A phenylalanine sits on a helix of the target, its greasy ring surrounded by acidic side chains and small hydrophobic ones. The target is a barstar (barnase inhibitor) domain-containing protein from Tersicoccus, possibly just one domain of it, and the binder is a 63-residue helical miniprotein. All structures and binding effects here are computed estimates, and none has been tested by experiment.

Target sequence: MQQLTTAQWRRRREVAGRGHARRPETTGPPVREVRSGATRAVALDRFARTLRFPAHFGATLDALADSLRDAAKIPFTLVWVVDPALPATDADRITEVLGFVEDEVTAARDAAPPSVRSRPAFTVVVVRD

Starting binder: MTIFEELEKVYKKAVKNPKDREALFKLVKKFKKEKKKNGIKLSKEQQLIYILALRVAKKVLLQ

Predicted starting complex, target first:
């Protein structure tokens, strides 16, 4: 799980935005960004909306872990942007859940047949100062 | 004993005894760092054990 500062992430976005449009089949997997907001509840809601979790999503850390694992069956890069207003304990807890899901999905992919292992990976990038 | 062998041992205890889940959680975090730092490769059997250990350890986060 890679960690970037806000400045590093802004610079990466600026370079990508100034380049020509990149075709998905010739570049990495889709990038999906979730900005935390100021509370755990807002962060969980933003995960659900951005990643299109099912309507029965219970807005708990357990539900986040399960729903994210399911979403990651189709590989993408999750960019988790931690707002300084989010309490550090909530930020730490959510970030650790994302790391455990990333590791679980990666281990399952590494144990799969070559046809699965040749696909792009699910990865998490944490943006936090 | 390797760090993975230690992880497997603690995982087996944590499956049987919820009180050992905190120890498993701490060890999983340590193993994740060591795996990345040292480029540790797991066999397919070890990867299954690791997945199961991650699932049990994750329960500590969900309290």
């Amino acid at each position: 799980m890679q960690q970037l500062t806000t400045a590093q992430w802004r610079r990466r976005r600026e370079v990508a935005g100034r380049g020509h449009a990149r075709r998905p089949e010739t570049t990495g997997p889709p990038v999906r960004e979730v900005r935390s907001g100021a509370t755990r509840a807002v962060a969980l809601d933003r995960f659900a909306r951005t990643l299109r979790f099912p309507a029965h999503f219970g807005a708990t850390l357990d539900a986040l872990a399960d729903s994210l694992r399911d979403a990651a069956k189709i590989p993408f890069t999750l960019v988790w942007v931690v707002d300084p207003a989010l309490p550090a304990t909530d930020a730490d807890r959510i970030t650790e859940v994302l790391g455990f899901v990333e590791d679980e999905v990666t281990a399952a992919r590494d144990a799969a047949p070559p046809s699965v292992r040749s696909r792009p990976a699910f990865t998490v990038v944490v943006v936090r100062d | 004993m390797t760090i993975f062998e230690e992880l497997e041992k603690v995982y087996k205890k944590a499956v049987k005894n919820p009180k050992d889940r905190e120890a498993l959680f701490k060890l999983v975090k340590k193993f994740k760092k060591e795996k990345k730092k040292n480029g540790i490769k797991l066999s397919k059997e070890q990867q299954l054990i690791y997945i199961l250990a991650l699932r049990v350890a994750k329960k500590v986060l969900l309290q």

The phenylalanine is target F100. At the start, binder F25, V28 and K29 reach it from the second helix, and L54, A57, K58 and L61 from the third. That third helix also runs past target D103, E104, A107, A108, D110 and A111. Each mutant below is made from the best design so far and compared with it, and every replacement is in the binder.

What happens when V28->L and V60->Q are made together?

Result: The pair is predicted to be strongly deleterious. V28 originally rests against target F100, while V60 has no lasting contact with the target. The mutant cannot be placed on the target with confidence. A longer leucine may crowd F100, or a polar glutamine may disturb the binder's own packing, but the two effects cannot be separated.

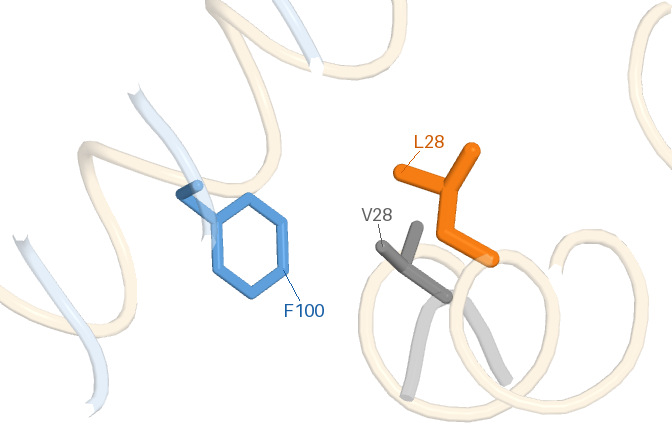
V28->L beside target F100, with the old side chain gray, the new one orange and target residues blue, as in all close-ups. Throughout, dashed lines are the polar contacts of just the one model drawn; the text follows the consensus of the predictions, so the two can differ.

How does L54->F fare in the middle of the third helix?

Result: It is computed to be highly unfavorable. L54 lies against target F100, D103 and E104, and with phenylalanine the model finds no reliable binding pose. Both residues are hydrophobic, so the likely problem is fitting a broad, rigid ring into this space.

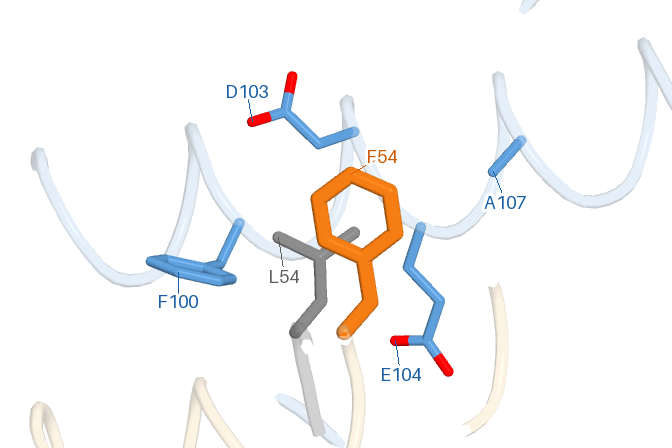
L54->F with target F100, D103, E104 and A107.

What comes of combining A57->L with L61->H?

Result: This mutant is a far poorer predicted binder. A57 touches target F100, and binder L61 nestles among R93, E96, V97 and F100, with a backbone hydrogen bond to R93. The mutant's position on the target is uncertain. Added bulk at 57 or a polar ring at 61 could each spoil the fit around F100.

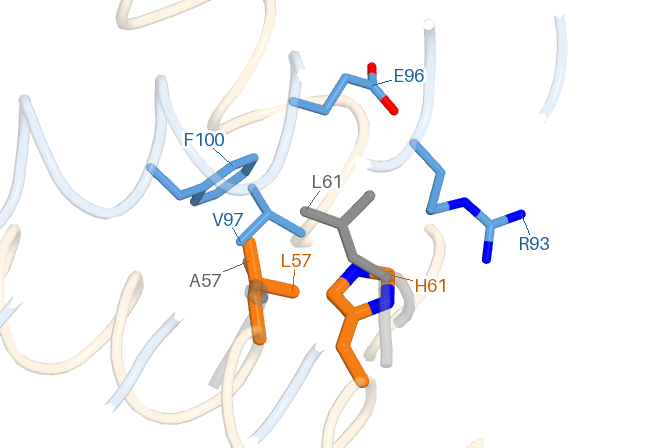
L61->H and A57->L, laid onto the earlier design's pose, with target R93, E96, V97 and F100.

How does the interface respond to R55->K plus L62->V?

Result: The combination is predicted to be neutral. Lysine keeps arginine's salt bridge to target E104, and valine, like leucine, touches target L61 and D62. Among other shifts, binder K58 trades its salt bridge with E104 for one with D66. Preserving charge at 55 and hydrophobicity at 62 seems sufficient, and the starting design stays in place.

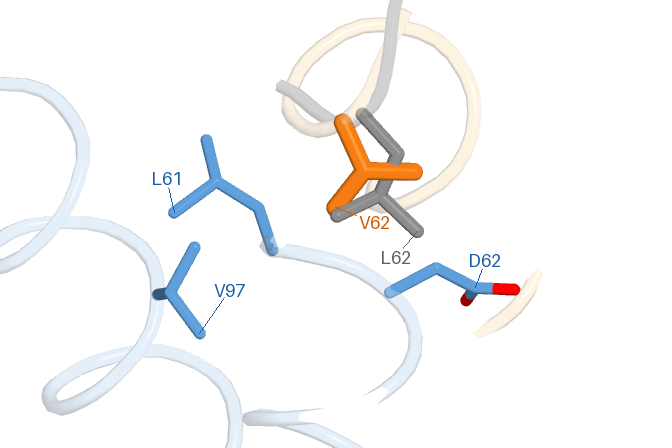
L62->V with target L61, D62 and V97.

What does L52->P do to the design?

Result: It is expected to hurt. Neither residue makes a stable contact with the target, although binder K32 gains a hydrogen bond to the backbone of target G99. Proline lacks the amide hydrogen that helical bonding needs, so it probably strains the helix carrying much of the interface.

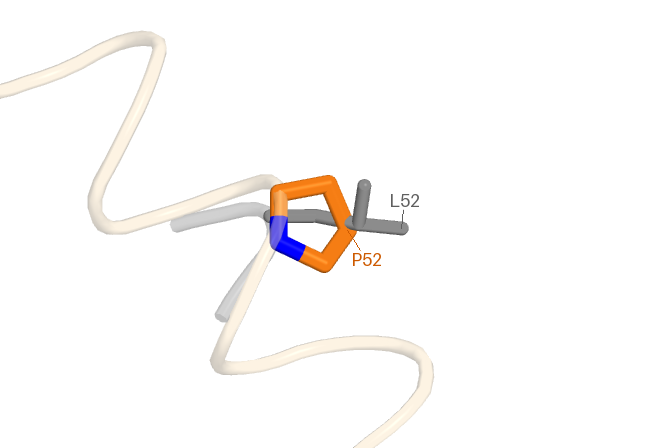
L52->P, with no target residue close enough to show.

What follows from shortening a side chain with Q47->N?

Result: The mutant outperforms the starting design in silico by a wide margin. Q47 lies against target D110 and A111 and hydrogen-bonds to the A111 backbone, whereas N47 contacts A107. Binder L48 now reaches A111 and Y50 forms a hydrogen bond with D103, while binder L61 loses its packing against R93 and F100. The shorter amide may let this end of the helix settle more comfortably over the target's alanines. This becomes the best design so far.

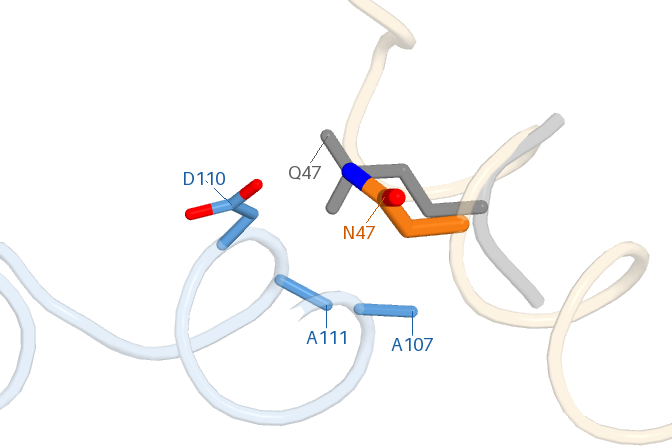
Q47->N with target A107, D110 and A111.

One helical turn along, what is the effect of Y50->L?

Result: It is computed to be favorable and is carried forward with N47. Tyrosine's hydrogen bond to target D103 gives way to leucine packing against A107, and binder L61 regains R93 and F100. A nonpolar side chain plausibly suits alanine's methyl group, while an exposed hydrogen bond may be worth little because water competes for both partners.

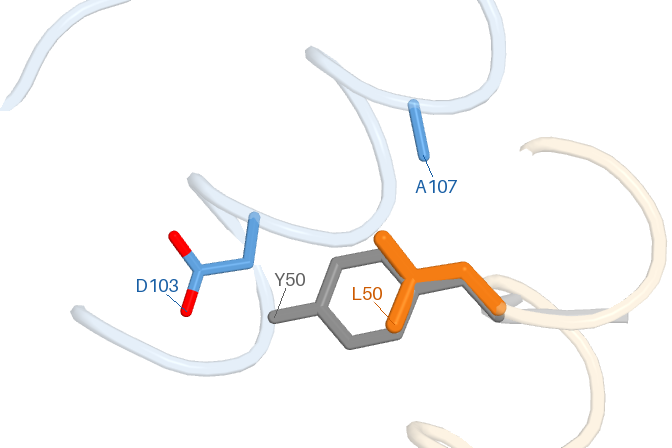
Y50->L with target D103 and A107.

Does removing a charge with K29->Q matter?

Result: Predicted binding is essentially unchanged. K29 forms a salt bridge with target E96, while glutamine only grazes E96 and F100. This ion pair appears to contribute little overall, and the design keeps its lysine.

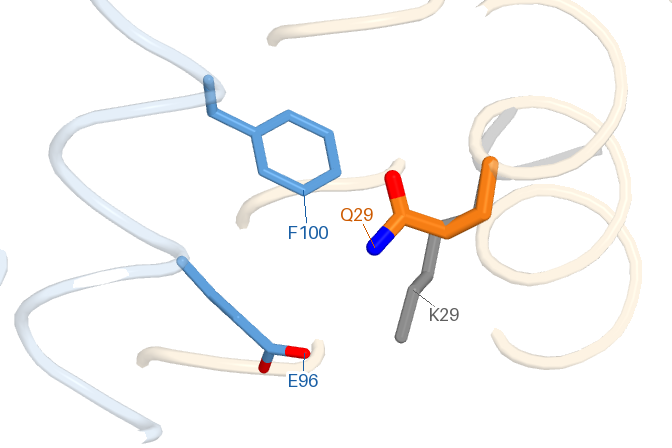
K29->Q with target E96 and F100.

And what about E6->Q in the first helix?

Result: The replacement is neutral in silico and is not kept. Neither side chain has a persistent contact with the target, so exchanging the acid for a similarly sized amide has no obvious interaction to alter.

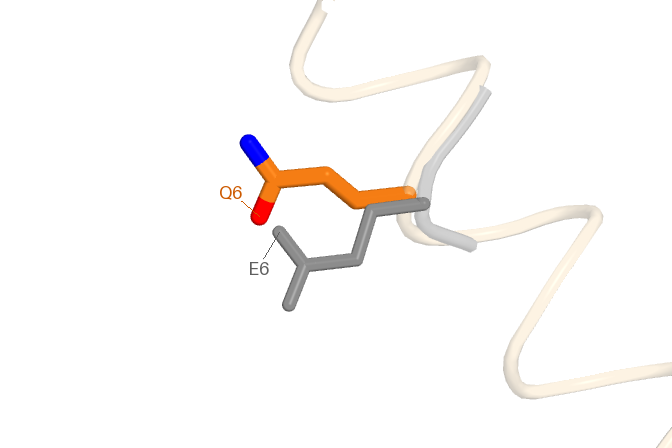
E6->Q, with no target residue near enough to draw.

How does L54->F behave now that N47 and L50 are present?

Result: It underperforms badly in silico. This time there is a pose to inspect, and phenylalanine touches the same target F100, D103 and E104 as leucine. However, binder N47 and L50 both lose contact with A107. The ring may prop the helix away from the target, which would show how a residue can keep its own contacts at its neighbors' expense.

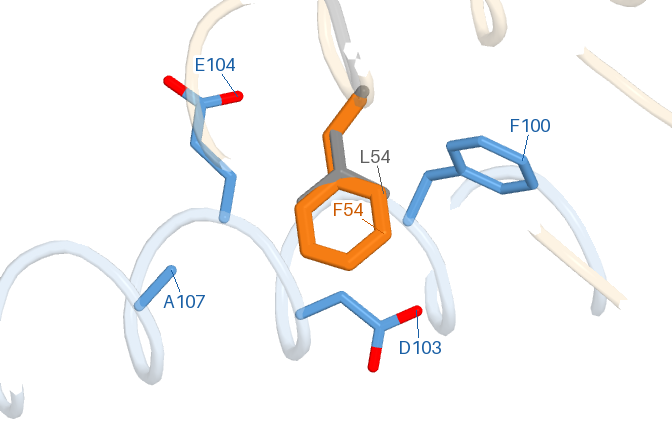
L54->F in the updated binder, with target F100, D103, E104 and A107.

What does an aromatic ring do at another position, with L50->F?

Result: The mutant is about as good a predicted binder, and leucine stays. Phenylalanine only brushes target A107, where leucine packs against it, and binder K36 gains a hydrogen bond to the backbone of target M1. Since a ring is tolerated here, tyrosine's disadvantage may come from its hydroxyl more than its size.

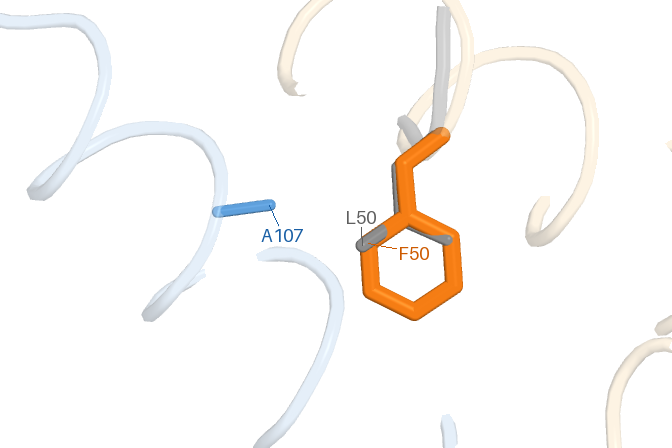
L50->F next to target A107.

What changes when I51->V trims away one carbon?

Result: The computed effect is negligible. Both branched side chains cover target E104, A107 and A108, though binder A57 slips off F100 in the mutant. Valine seems large enough for this patch, but without a gain I51 remains.

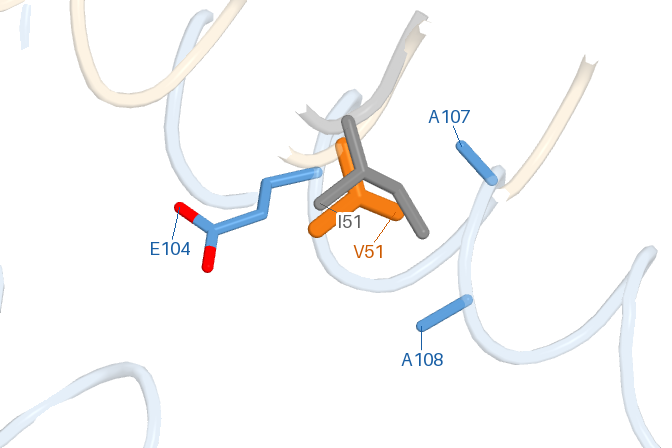
I51->V with target E104, A107 and A108.

Does moving a branch point with L62->I make a difference?

Result: It is predicted to be neutral and is set aside. Isoleucine meets target L61 and D62 just as leucine does. Together with the earlier valine, this suggests that the end of the helix is undemanding about aliphatic shape.

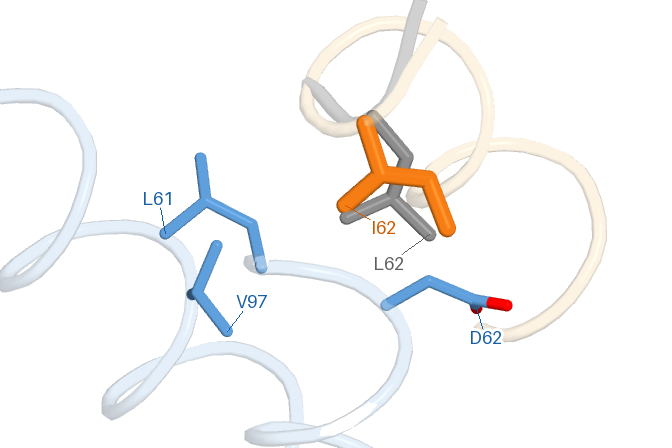
L62->I with target L61, D62 and V97.

With acidic residues close by, how does L54->K perform?

Result: It is expected to hurt severely. Leucine's contacts with target F100, D103 and E104 give way to a complex that cannot be modeled reliably. Lysine might seem a natural partner for the two acids, but it would probably bury a charge next to F100. Taken with phenylalanine, this points to a need for a nonpolar side chain of moderate size.

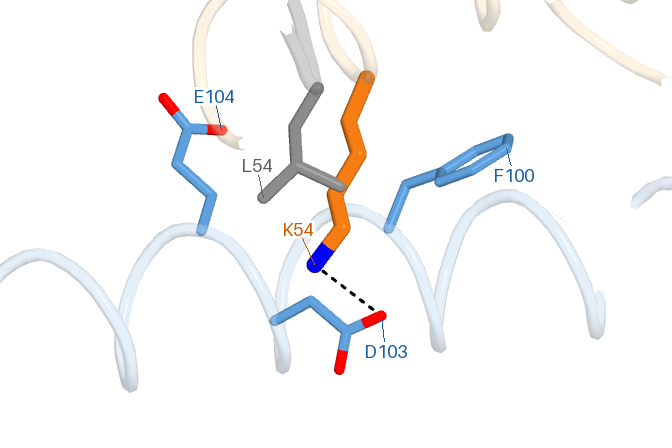
L54->K with target F100, D103 and E104.

What happens when V60->E places an acid near target R93?

Result: This is computed to be unfavorable. Valine makes only glancing contact with R93, and glutamate forms no dependable contact at all. The interface offers little explanation. Since the earlier mutant with glutamine here also fares poorly, a polar residue may upset the binder's own packing.

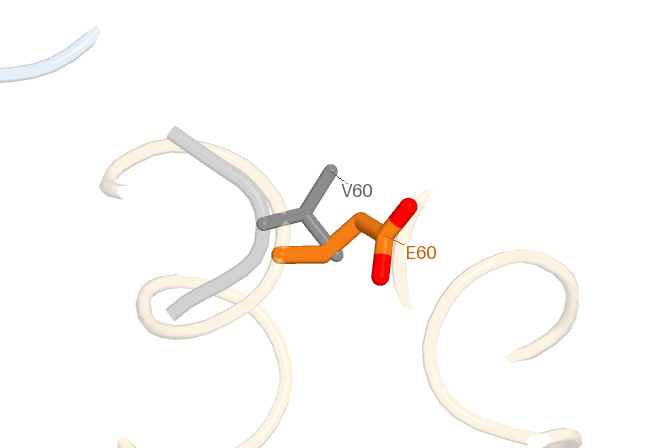
V60->E, with no target residue within drawing range.

What is the joint effect of R21->I and K58->M?

Result: The pair is predicted to be beneficial, and both are kept. Position 21 has no consistent target contact before or after. K58 touches target A65 and F100 and forms a salt bridge with E104, but also sits near the positive R69. Methionine retains only the F100 contact. Binder K29 and K32 also close in on F100 as A57 leaves it, and K32 hydrogen-bonds to the G99 backbone. Relief of charge repulsion beside a hydrophobic ring is a plausible cause, although neither replacement is tried alone.

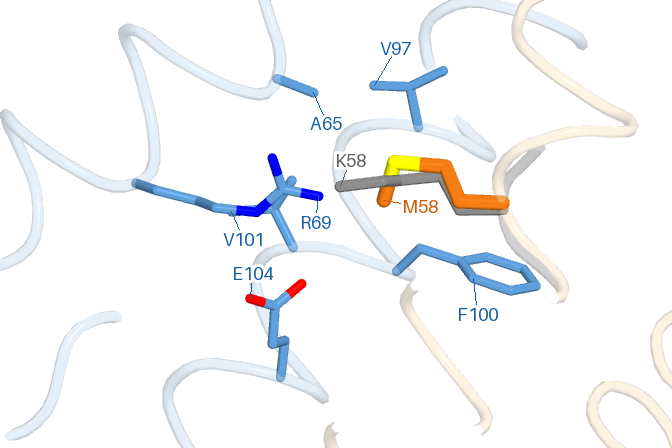
K58->M with target A65, R69, V97, F100, V101 and E104.

How do two methionines, F25->M and L61->M, affect the design?

Result: The mutant is a poorer predicted binder. F25 packs against target F100, but M25 loses that contact, as does binder K29. M61 keeps E96, V97, F100 and the backbone hydrogen bond to R93, yet stops packing against R93. New contacts from binder A57 and M58 evidently do not compensate. Losing the ring-to-ring contact may matter, but either replacement could be responsible.

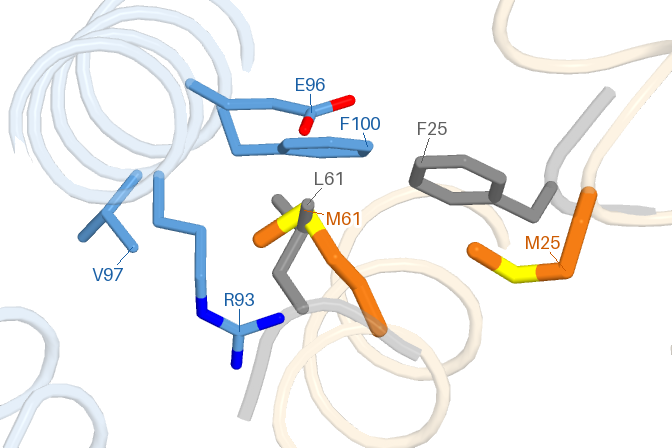
L61->M and F25->M with target R93, E96, V97 and F100.

The best design overall carries R21->I, Q47->N, Y50->L and K58->M. It is a far better predicted binder than the start, and its interface is modeled with confidence.

Final binder: MTIFEELEKVYKKAVKNPKDIEALFKLVKKFKKEKKKNGIKLSKEQNLILILALRVAMKVLLQ

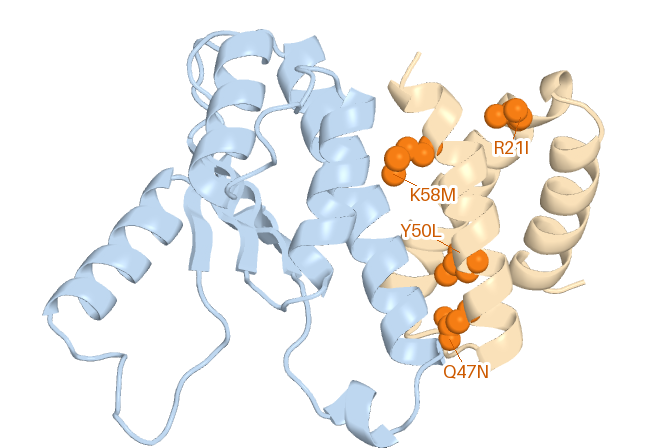
The final complex, with the target pale blue, the binder pale orange and side chains that differ from the start as orange spheres.

For this target, the predictions favor a hydrophobic collar around F100, supplied by binder F25, V28, L54, M58 and L61. The clearest preference is for leucine at 54, while the evidence for the others comes from paired replacements. Over target A107, A108 and A111, they favor a short asparagine at 47, a nonpolar residue at 50 and a branched aliphatic one at 51. Binder 62 accepts several aliphatic shapes. Positive side chains at 32 and 55 pair with target D103 and E104, while the charge at 29 appears optional.

The modeled outcomes argue against a ring or a positive charge at 54, proline within the third helix and an acid at 60, and more tentatively against a positive charge near target R69. They also suggest that a hydrogen bond or salt bridge can be worth giving up when the binder's helix sits better against the target's nonpolar surface.